Engineer: The target is YwiB, a beta-barrel protein from Clostridia, possibly just one domain of it: MGKKAIINVKSSISGDEEDLIEVVTPGKFYKTEEGFKVEYDETKISGMEDTHTIMIIREKSFDLIRIGSTETTMEFKKNHESISLYKTPYGVMEICINTKKLEINMTDDGGTISTFYNLHIEGQQPLKTKLIVDIKAD

The starting design is a 74-residue minibinder: MRFEVGDYQVTIRTEPLPGNRLRVTLRLRDADADPDDEETILAEREFEYPASRYADGLPGLMYSALAEFLAEQQ

Modelled complex:
């Protein structure tokens, strides 16, 4: 049974950057057997128009699933390296997520996810990324 | 990063910029050209994006930029 929710996402790709970009969108919040699930549609402001986002939230990890022209799954768990493939008609990009810090505080009415991680796409400069998600369910 | 597209190759480079922005540069060359030789570049395009995109959204961003760049070459 899903609840209406407001999803507030703050992000930065500059590492220690204090100027986080904030995007607020409506979504759905669910209780699951292992924790919680959140889903929402990305907007043009987030730069991922036509993308549906699903977060599978557990006590000490979460998965971020993006469904657009292709589907990707990013696994976040403290001191964990996740590798996934982003397939396109022109080739495949290897995505590596190395989670450095992860805090998850959830209740039946929503909560907060905070993570600091390194993102590396093959052939590109690694990015130090911060992500904070606040979820307020009805 | 390098993609082969028909008789051509396209290289993509991303670069973080001040103010929580990202620059994506695409360069077109003949398939047999040296990807490190600036004299072989046939076309070049830069896009800039705000960091409101999560870093995990970067592959989709690169693909969209590639698709737009290739459409411009036709």
């Amino acid at each position: 049974m899903g609840k209406k929710a407001i999803i507030n996402v703050k992000s930065s790709i500059s590492g220690d950057e204090e100027d986080l970009i904030e995007v607020v969108t409506p979504g759905k919040f669910y209780k699951t057997e292992e924790g919680f699930k959140v889903e929402y549609d990305e907007t043009k402001i987030s730069g991922m128009e036509d993308t549906h986002t699903i977060m599978i939230i557990r006590e000490k990890s979460f998965d971020l699933i993006r469904i657009g022209s292709t589907e990707t799954t990013m696994e976040f768990k403290k001191n964990h390296e996740s590798i996934s493939l982003y397939k396109t008609p022109y080739g495949v990009m290897e995505i590596c997520i190395n989670t450095k810090k992860l805090e998850i505080n959830m209740t039946d009415d929503g909560g907060t996810i905070s993570t600091f991680y390194n993102l590396h796409i093959e052939g590109q400069q690694p990015l130090k990324t911060k992500l904070i998600v606040d979820i307020k369910a009805d | 990063m390098r993609f082969e597209v028909g008789d051509y190759q396209v290289t993509i480079r991303t670069e973080p910029l001040p103010g929580n922005r990202l620059r994506v540069t695409l360069r077109l060359r003949d398939a047999d050209a040296d990807p490190d030789d600036e004299e072989t570049i046939l076309a070049e395009r830069e896009f800039e994006y705000p960091a409101s995109r999560y870093a995990d959204g970067l592959p989709g961003l690169m693909y969209s930029a590639l698709a737009e760049f290739l459409a411009e070459q036709q």

How does it sit?

Analyst: All structures and outcomes here are computed, not measured. The binder's helix lies against target residues including Arg66, Tyr86, Tyr90, Met93 and Ile121. Its first strand also meets Tyr90 and Met93, its second hydrogen-bonds to target Gln124, and its loops reach target Ile13 and Ile21.

Engineer: Binder Glu15, in the second strand, has no steady target contact. Quick sanity check on E15R: gain, loss, or wash?

Analyst: A predicted gain, so this becomes the baseline. Arg15 makes no steady contact either, though binder Asn20 adds a hydrogen bond to the backbone of target Ser11 and contact with Ile21. Any benefit of the charge reversal seems indirect.

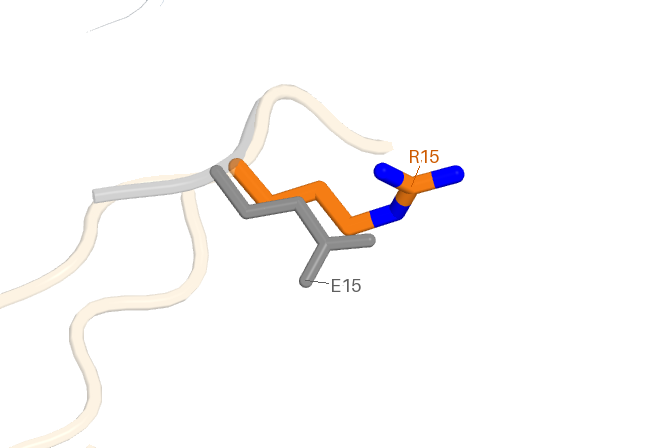
E15R, with no target residue near enough to draw; close-ups show old side chains in gray, new ones in orange and target residues in blue. Throughout, dashed lines are the polar contacts of just the one model drawn; some don't hold up in repeat predictions, and the text doesn't count them.

Engineer: Loop residue Arg53 rests on target Ile45 and Ser46, while helix residues Leu58 and Leu66 touch target Ile121 and Tyr90, respectively. Is the R53Q, L58Q, L66N variant worse at binding than the baseline?

Analyst: Yes, it's predicted to be worse. Gln53 hydrogen-bonds to target Ser11 and Ile45, and Gln58 adds target Leu127, but Asn66 only grazes Tyr90. Polar groups probably suit these greasy surfaces poorly, though no single mutation can be blamed.

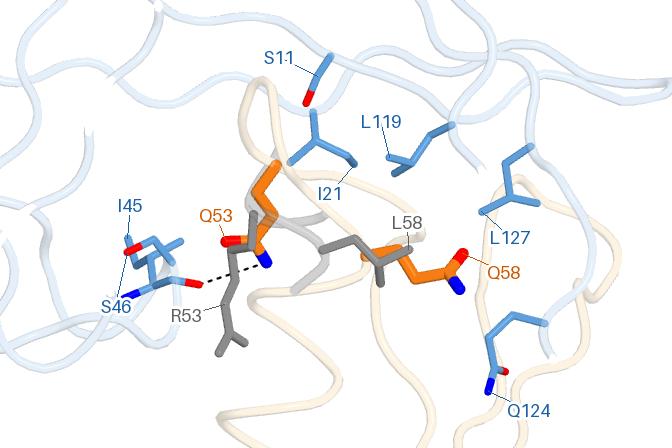
R53Q and L58Q, with target residues including Ser11, Ile45 and Leu127.

Engineer: Strand residue Arg13 brushes target Gln124. In the helix, Asp56 grazes target Leu64, Arg66 and Leu131, and Gly60 grazes Tyr86. What do R13E, D56R and G60R do to the strength of the complex?

Analyst: They weaken it greatly in the prediction. Glu13 still brushes Gln124, and Arg60 hydrogen-bonds to target Thr70. Arg56 forms a salt bridge with target Glu42 but sits near target Arg66, so repulsion may contribute.

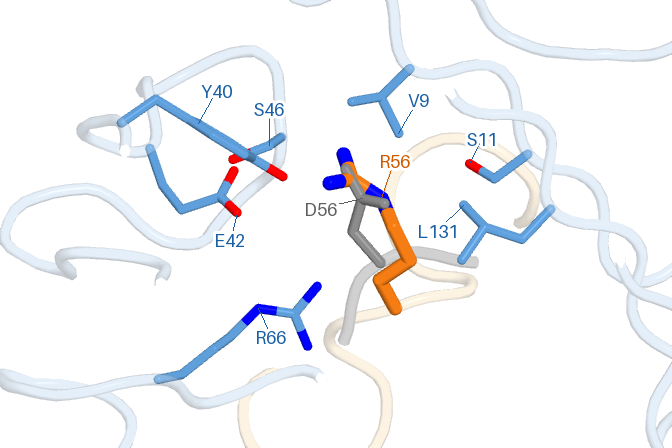
D56R, with target residues including Glu42 and Arg66.

Engineer: Loop residue Asn20 hydrogen-bonds to the target backbone at Ser11, Ile13 and Asp19. Helix residue Tyr63 lies against target Tyr86, Thr88, Pro89 and Tyr90. Do N20W and Y63F bring about stronger binding?

Analyst: No, predicted binding weakens. Trp20 touches only target Ile21, and Phe63 loses Tyr86. The missing hydrogen bonds or the missing tyrosine hydroxyl could be responsible.

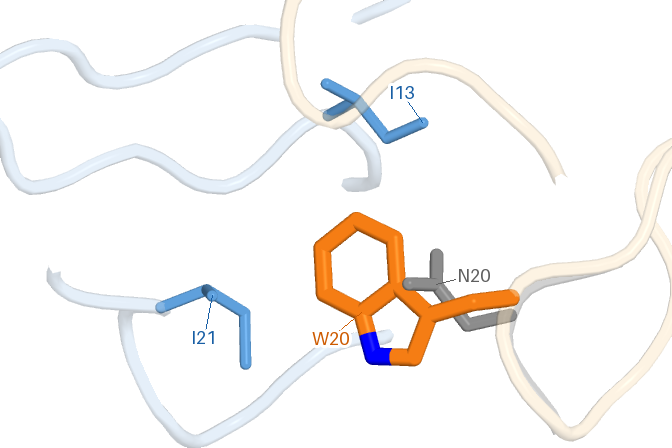
N20W near target Ile13 and Ile21, with the old binder laid onto the new pose.

Engineer: Gly19 sits in a binder loop with no steady target contact. I'm thinking about G19Y. Worth it?

Analyst: Not for binding; little change is expected, and the baseline stays. Tyr19 finds no steady partner, so its ring apparently adds nothing. Neighboring Asn20 loses some contacts without evident cost.

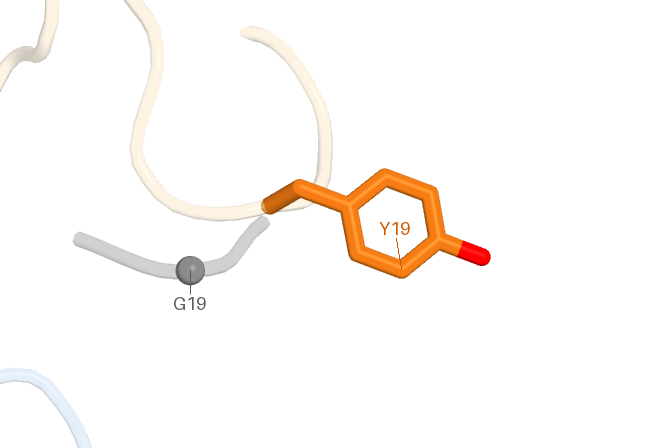
G19Y, with no target residue near enough to draw.

Engineer: Helix residue Pro59 nestles among target Tyr86, Met93, Ile95 and Ile121, with Gly60 just reaching Tyr86. Do P59L and G60I hurt binding?

Analyst: Yes, they're predicted to hurt badly. Leu59 trades Tyr86 and Ile95 for target Leu119 and Leu127, and Ile60 meets target Met48, Thr88 and their surroundings. The pose shifts, and binder Phe3 leaves Tyr90. The extra bulk probably keeps the helix from seating as before.

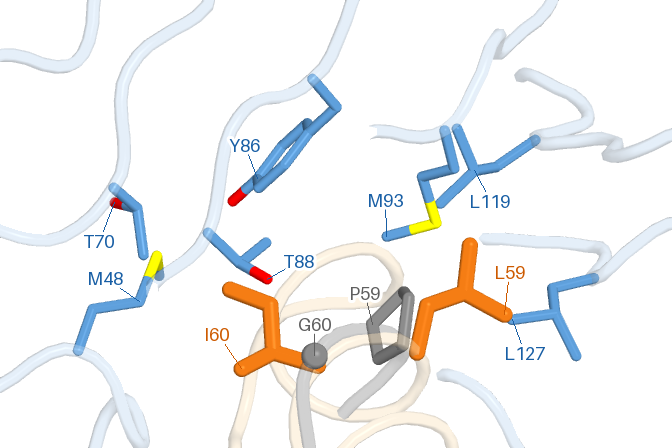
P59L and G60I near target Met48, Tyr86, Met93 and Leu119, with the old binder laid onto the new pose.

Engineer: Leu66, in the helix, rests on target Tyr90. Quick check on L66Y: gain, loss, or wash?

Analyst: A predicted loss. Tyr66 holds no steady contact, and binder Phe3 comes away from target Tyr90, Gly91 and Met93. The larger ring may disrupt how helix and strand fit around Tyr90.

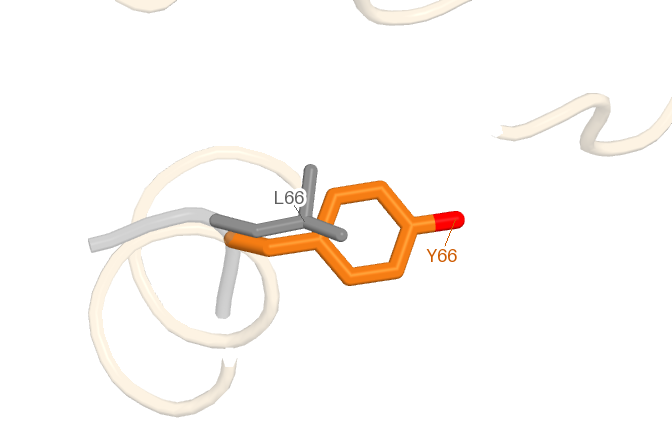
L66Y, with the old binder laid onto the new pose and no target residue near enough to draw.

Engineer: Met1, in the first strand, touches target Met93. In the helix, Leu61 has no steady partner, and Tyr63 covers target Tyr86 and Thr88 through Tyr90. Is the M1F, L61Q, Y63L variant worse at binding?

Analyst: Yes, far worse in the prediction. The binder has no reliable placement, so new contacts can't be read. Losing the Tyr63 ring is a plausible cause, but either other mutation could matter.

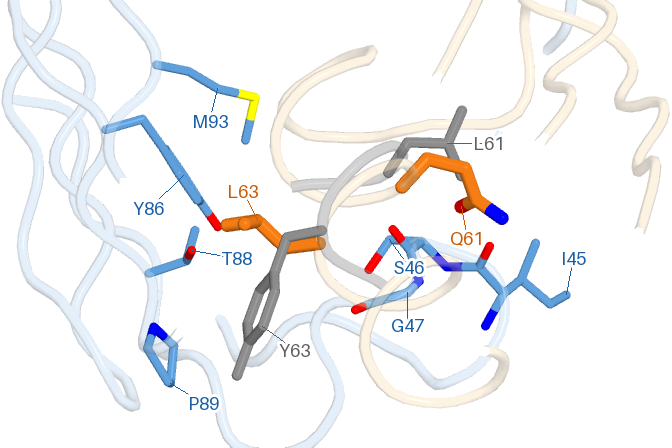
Y63L and L61Q near target Ile45, Tyr86 and Pro89, with the variant laid onto the earlier design's pose.

Engineer: Along the helix, Asp56 grazes target Leu64, Arg66 and Leu131, Leu58 touches target Ile121, and Ser64 has no steady contact. What do D56E, L58Y and S64N do to the complex?

Analyst: They're predicted to weaken it. Glu56 forms a salt bridge with Arg66, Tyr58 adds target Leu119 and Leu127, and Asn64 brushes target Gly47. These contacts look favorable and don't explain the loss.

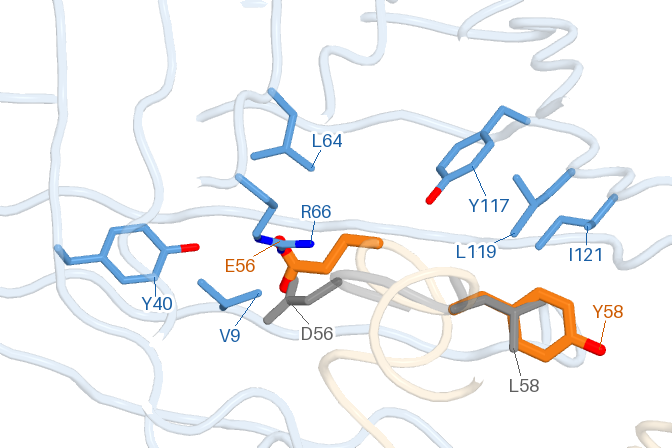
D56E and L58Y, with target residues including Arg66, Leu119 and Ile121.

Engineer: Arg53 lies on target Ile45 and Ser46, Asp56 sits loosely by target Arg66, and helix residue Gly57 skims target Met48. Do R53K, D56E and G57I bring stronger binding?

Analyst: No, modelled binding weakens. Lys53 gives up Ile45 but gains a hydrogen bond from its backbone to target Ser11. Glu56 again pairs with Arg66, while Ile57 has no steady partner. A branched side chain may fit poorly in glycine's place, but that isn't isolated.

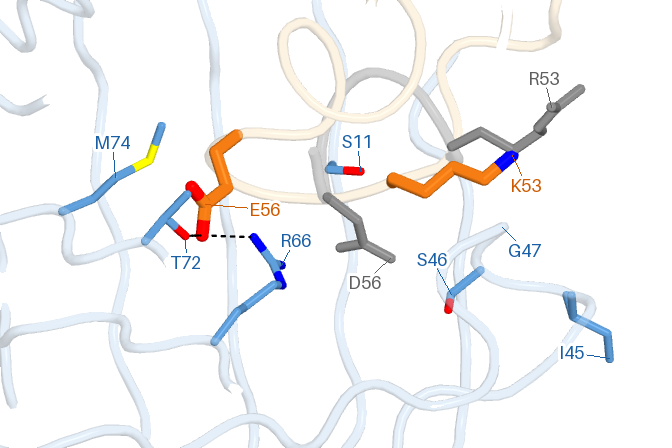
D56E and R53K near target Ser11, Ser46 and Arg66, with the old binder laid onto the new pose.

Engineer: Phe3, in the first strand, lies across target Tyr90, Gly91 and Met93. Is F3V worth it?

Analyst: Probably not; binding is predicted to fall. Val3 keeps only Tyr90, and binder Val5 loses that residue. Valine seems too short to span the patch.

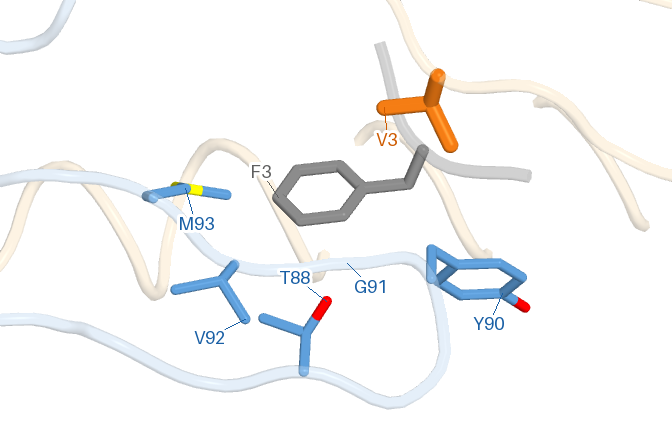
F3V, with target residues including Tyr90, Gly91 and Met93.

Engineer: Asn20 hydrogen-bonds to the backbone of target Ser11, Ile13 and Asp19, and Asp56 grazes target Leu64, Arg66 and Leu131. Do N20S and D56L hurt binding?

Analyst: Yes, the prediction says they do. Ser20 hydrogen-bonds to target Ser12 instead, and Leu56 settles against target Leu64, Met74 and Leu131. That packing may not repay losing the backbone bonds or the negative charge near Arg66.

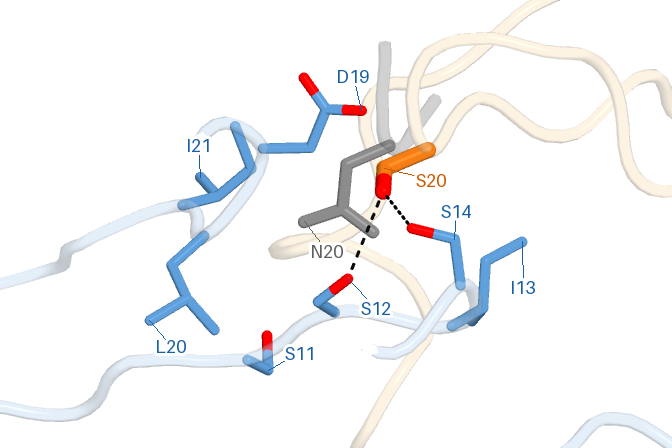
N20S, with target residues including Ser11, Ser12, Ile13 and Asp19.

Engineer: Pro50, in the fourth strand, skims target Ile21, and helix residue Leu70 touches target Tyr90. P50L with L70F: gain, loss, or wash?

Analyst: A predicted loss. Leu50 sits more fully on Ile21 and Phe70 keeps Tyr90, but binder Val5 loses Tyr90 and binder Tyr63 loses target Tyr86. The larger ring might crowd its neighbors, or the proline might help shape the binder.

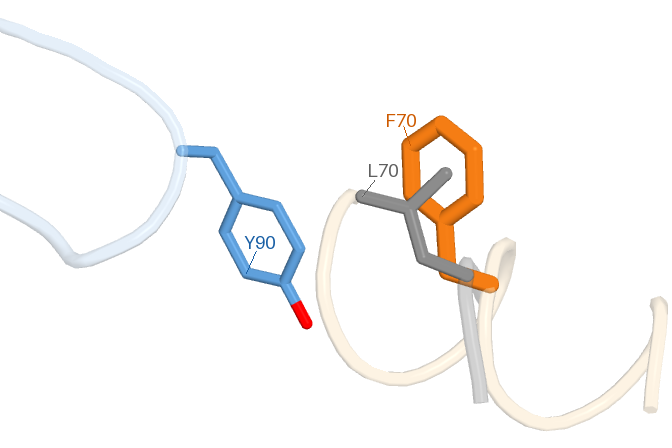
L70F beside target Tyr90.

Engineer: Arg21, in the third strand, brushes target Ile13, and Asp56 lies loosely near target Leu64 and Arg66. Is the R21W, D56I variant worse at binding?

Analyst: Yes, it's expected to be worse. Trp21 still only brushes Ile13. Ile56 contacts Leu64 and Arg66, and its backbone hydrogen-bonds to the latter. Losing the acid may cost something, but Asp56 never changes alone, and the glutamate variants also fall short.

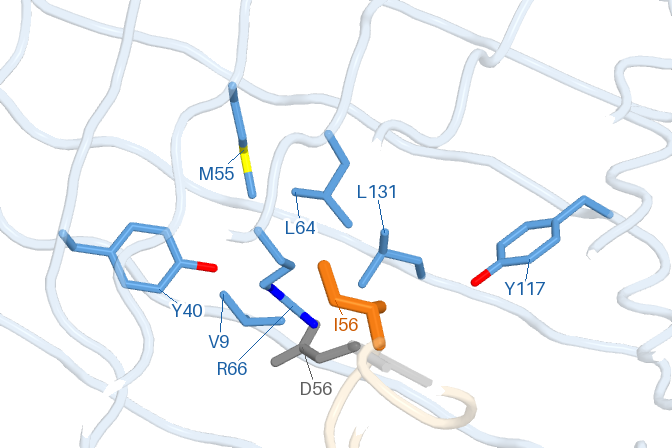
D56I, with target residues including Leu64, Arg66 and Leu131.

Engineer: Strand residues Glu4 and Pro16 respectively graze target Tyr90 and touch target Leu127. Loop residue Thr40 has no steady contact. What do E4L, P16R and T40A do to the complex?

Analyst: They're predicted to strengthen it, and all carry into the new baseline. Leu4 still grazes Tyr90, Arg16 turns to target Ile13, and Ala40 stays clear. Binder Tyr54 gains target Val9 and Met48, while Asn20 loses contacts around target Ser12. Better seating of Tyr54 may help, though no mutation earns individual credit.

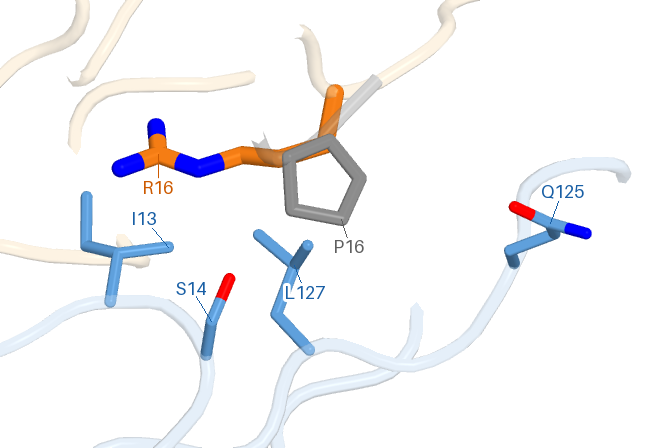
P16R, with target residues including Ile13 and Leu127.

Engineer: Helix residue Met62 touches target Met93, Ile121 and Gln124. Does M62I bring about stronger binding?

Analyst: No, predicted binding weakens. Ile62 retains only Met93. The shorter, branched side chain probably lacks methionine's flexible reach.

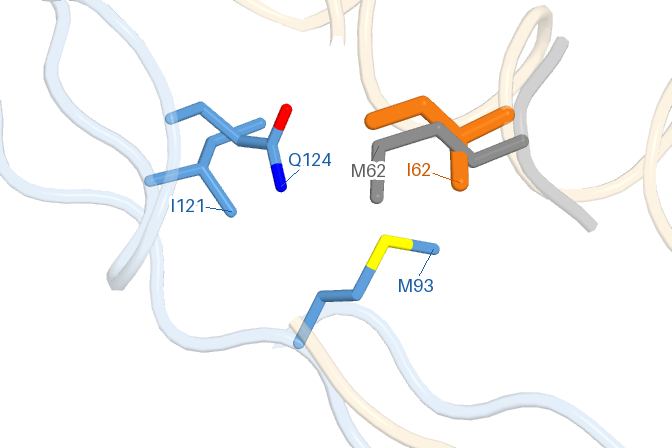
M62I, with target Met93, Ile121 and Gln124.

Engineer: The backbone of strand residue Ile12 hydrogen-bonds to target Gln124, and helix residue Ala67 has no steady contact. Are I12V and A67Q worth it?

Analyst: Probably, yes. A gain is predicted, and both join the baseline. Val12 keeps the bond, and Gln67 has no steady partner. Binder Leu4 gains a backbone-to-backbone hydrogen bond with target Tyr90, suggesting an indirect adjustment of the first strand.

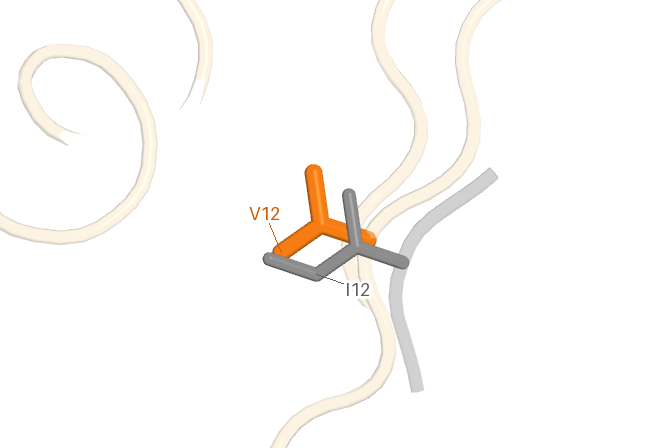
I12V, with no target residue near enough to draw.

Engineer: Phe3 now rests on target Tyr90 and Met93. Does F3L hurt binding?

Analyst: Yes, severely in the prediction. Leu3 only skims target Tyr90 and Gly91, and binder Leu4 and Val5 both lose their hold on Tyr90. Together with the valine result, this suggests the broad aromatic ring anchors the strand.

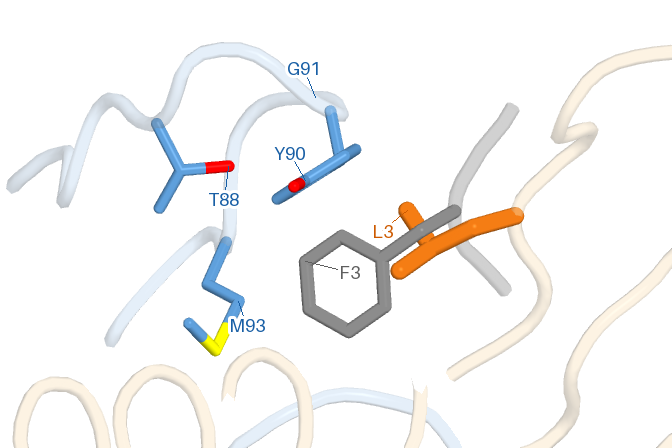
F3L, with target residues including Tyr90, Gly91 and Met93.

Engineer: Which design comes out best overall?

Analyst: The one carrying E4L, I12V, E15R, P16R, T40A and A67Q. It has a confidently modelled interface and is predicted to bind far better than the start: MRFLVGDYQVTVRTRRLPGNRLRVTLRLRDADADPDDEEAILAEREFEYPASRYADGLPGLMYSALQEFLAEQQ

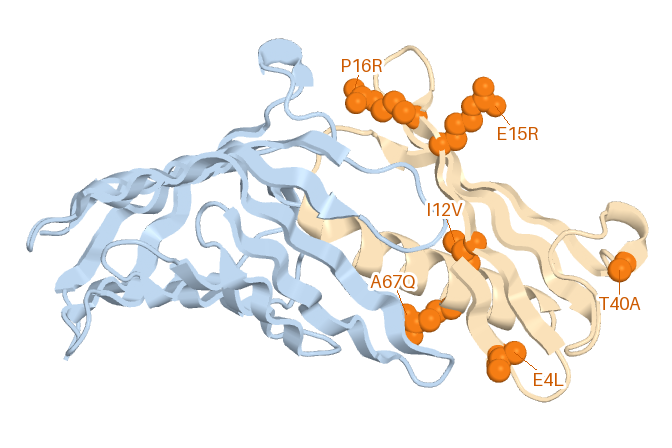
The final complex, with the target pale blue, the binder pale orange and side chains that differ from the start as orange spheres.

Engineer: So what does this target want from a binder?

Analyst: The predictions favor close hydrophobic packing around target Tyr90, Met93 and Ile121. The clearest preferences are aromatic Phe3, flexible Met62 and leucine over tyrosine at binder position 66. Combined mutations suggest, less firmly, keeping Tyr63, Leu58 and Leu70, compact Pro59 and Gly60, and Asp56 opposite target Arg66.

Around that core, the final model has binder Val12 and Thr14 hydrogen-bonding to target Gln124, Arg16 pairing with target Asp19, and Tyr54 lying against target Val9 and Met48. The predicted gains come from mutations at the margins, including arginine at binder position 15. The predictions argue against shrinking Phe3 or Met62, and probably against crowding the helix face or placing a positive charge beside target Arg66, even when new contacts appear.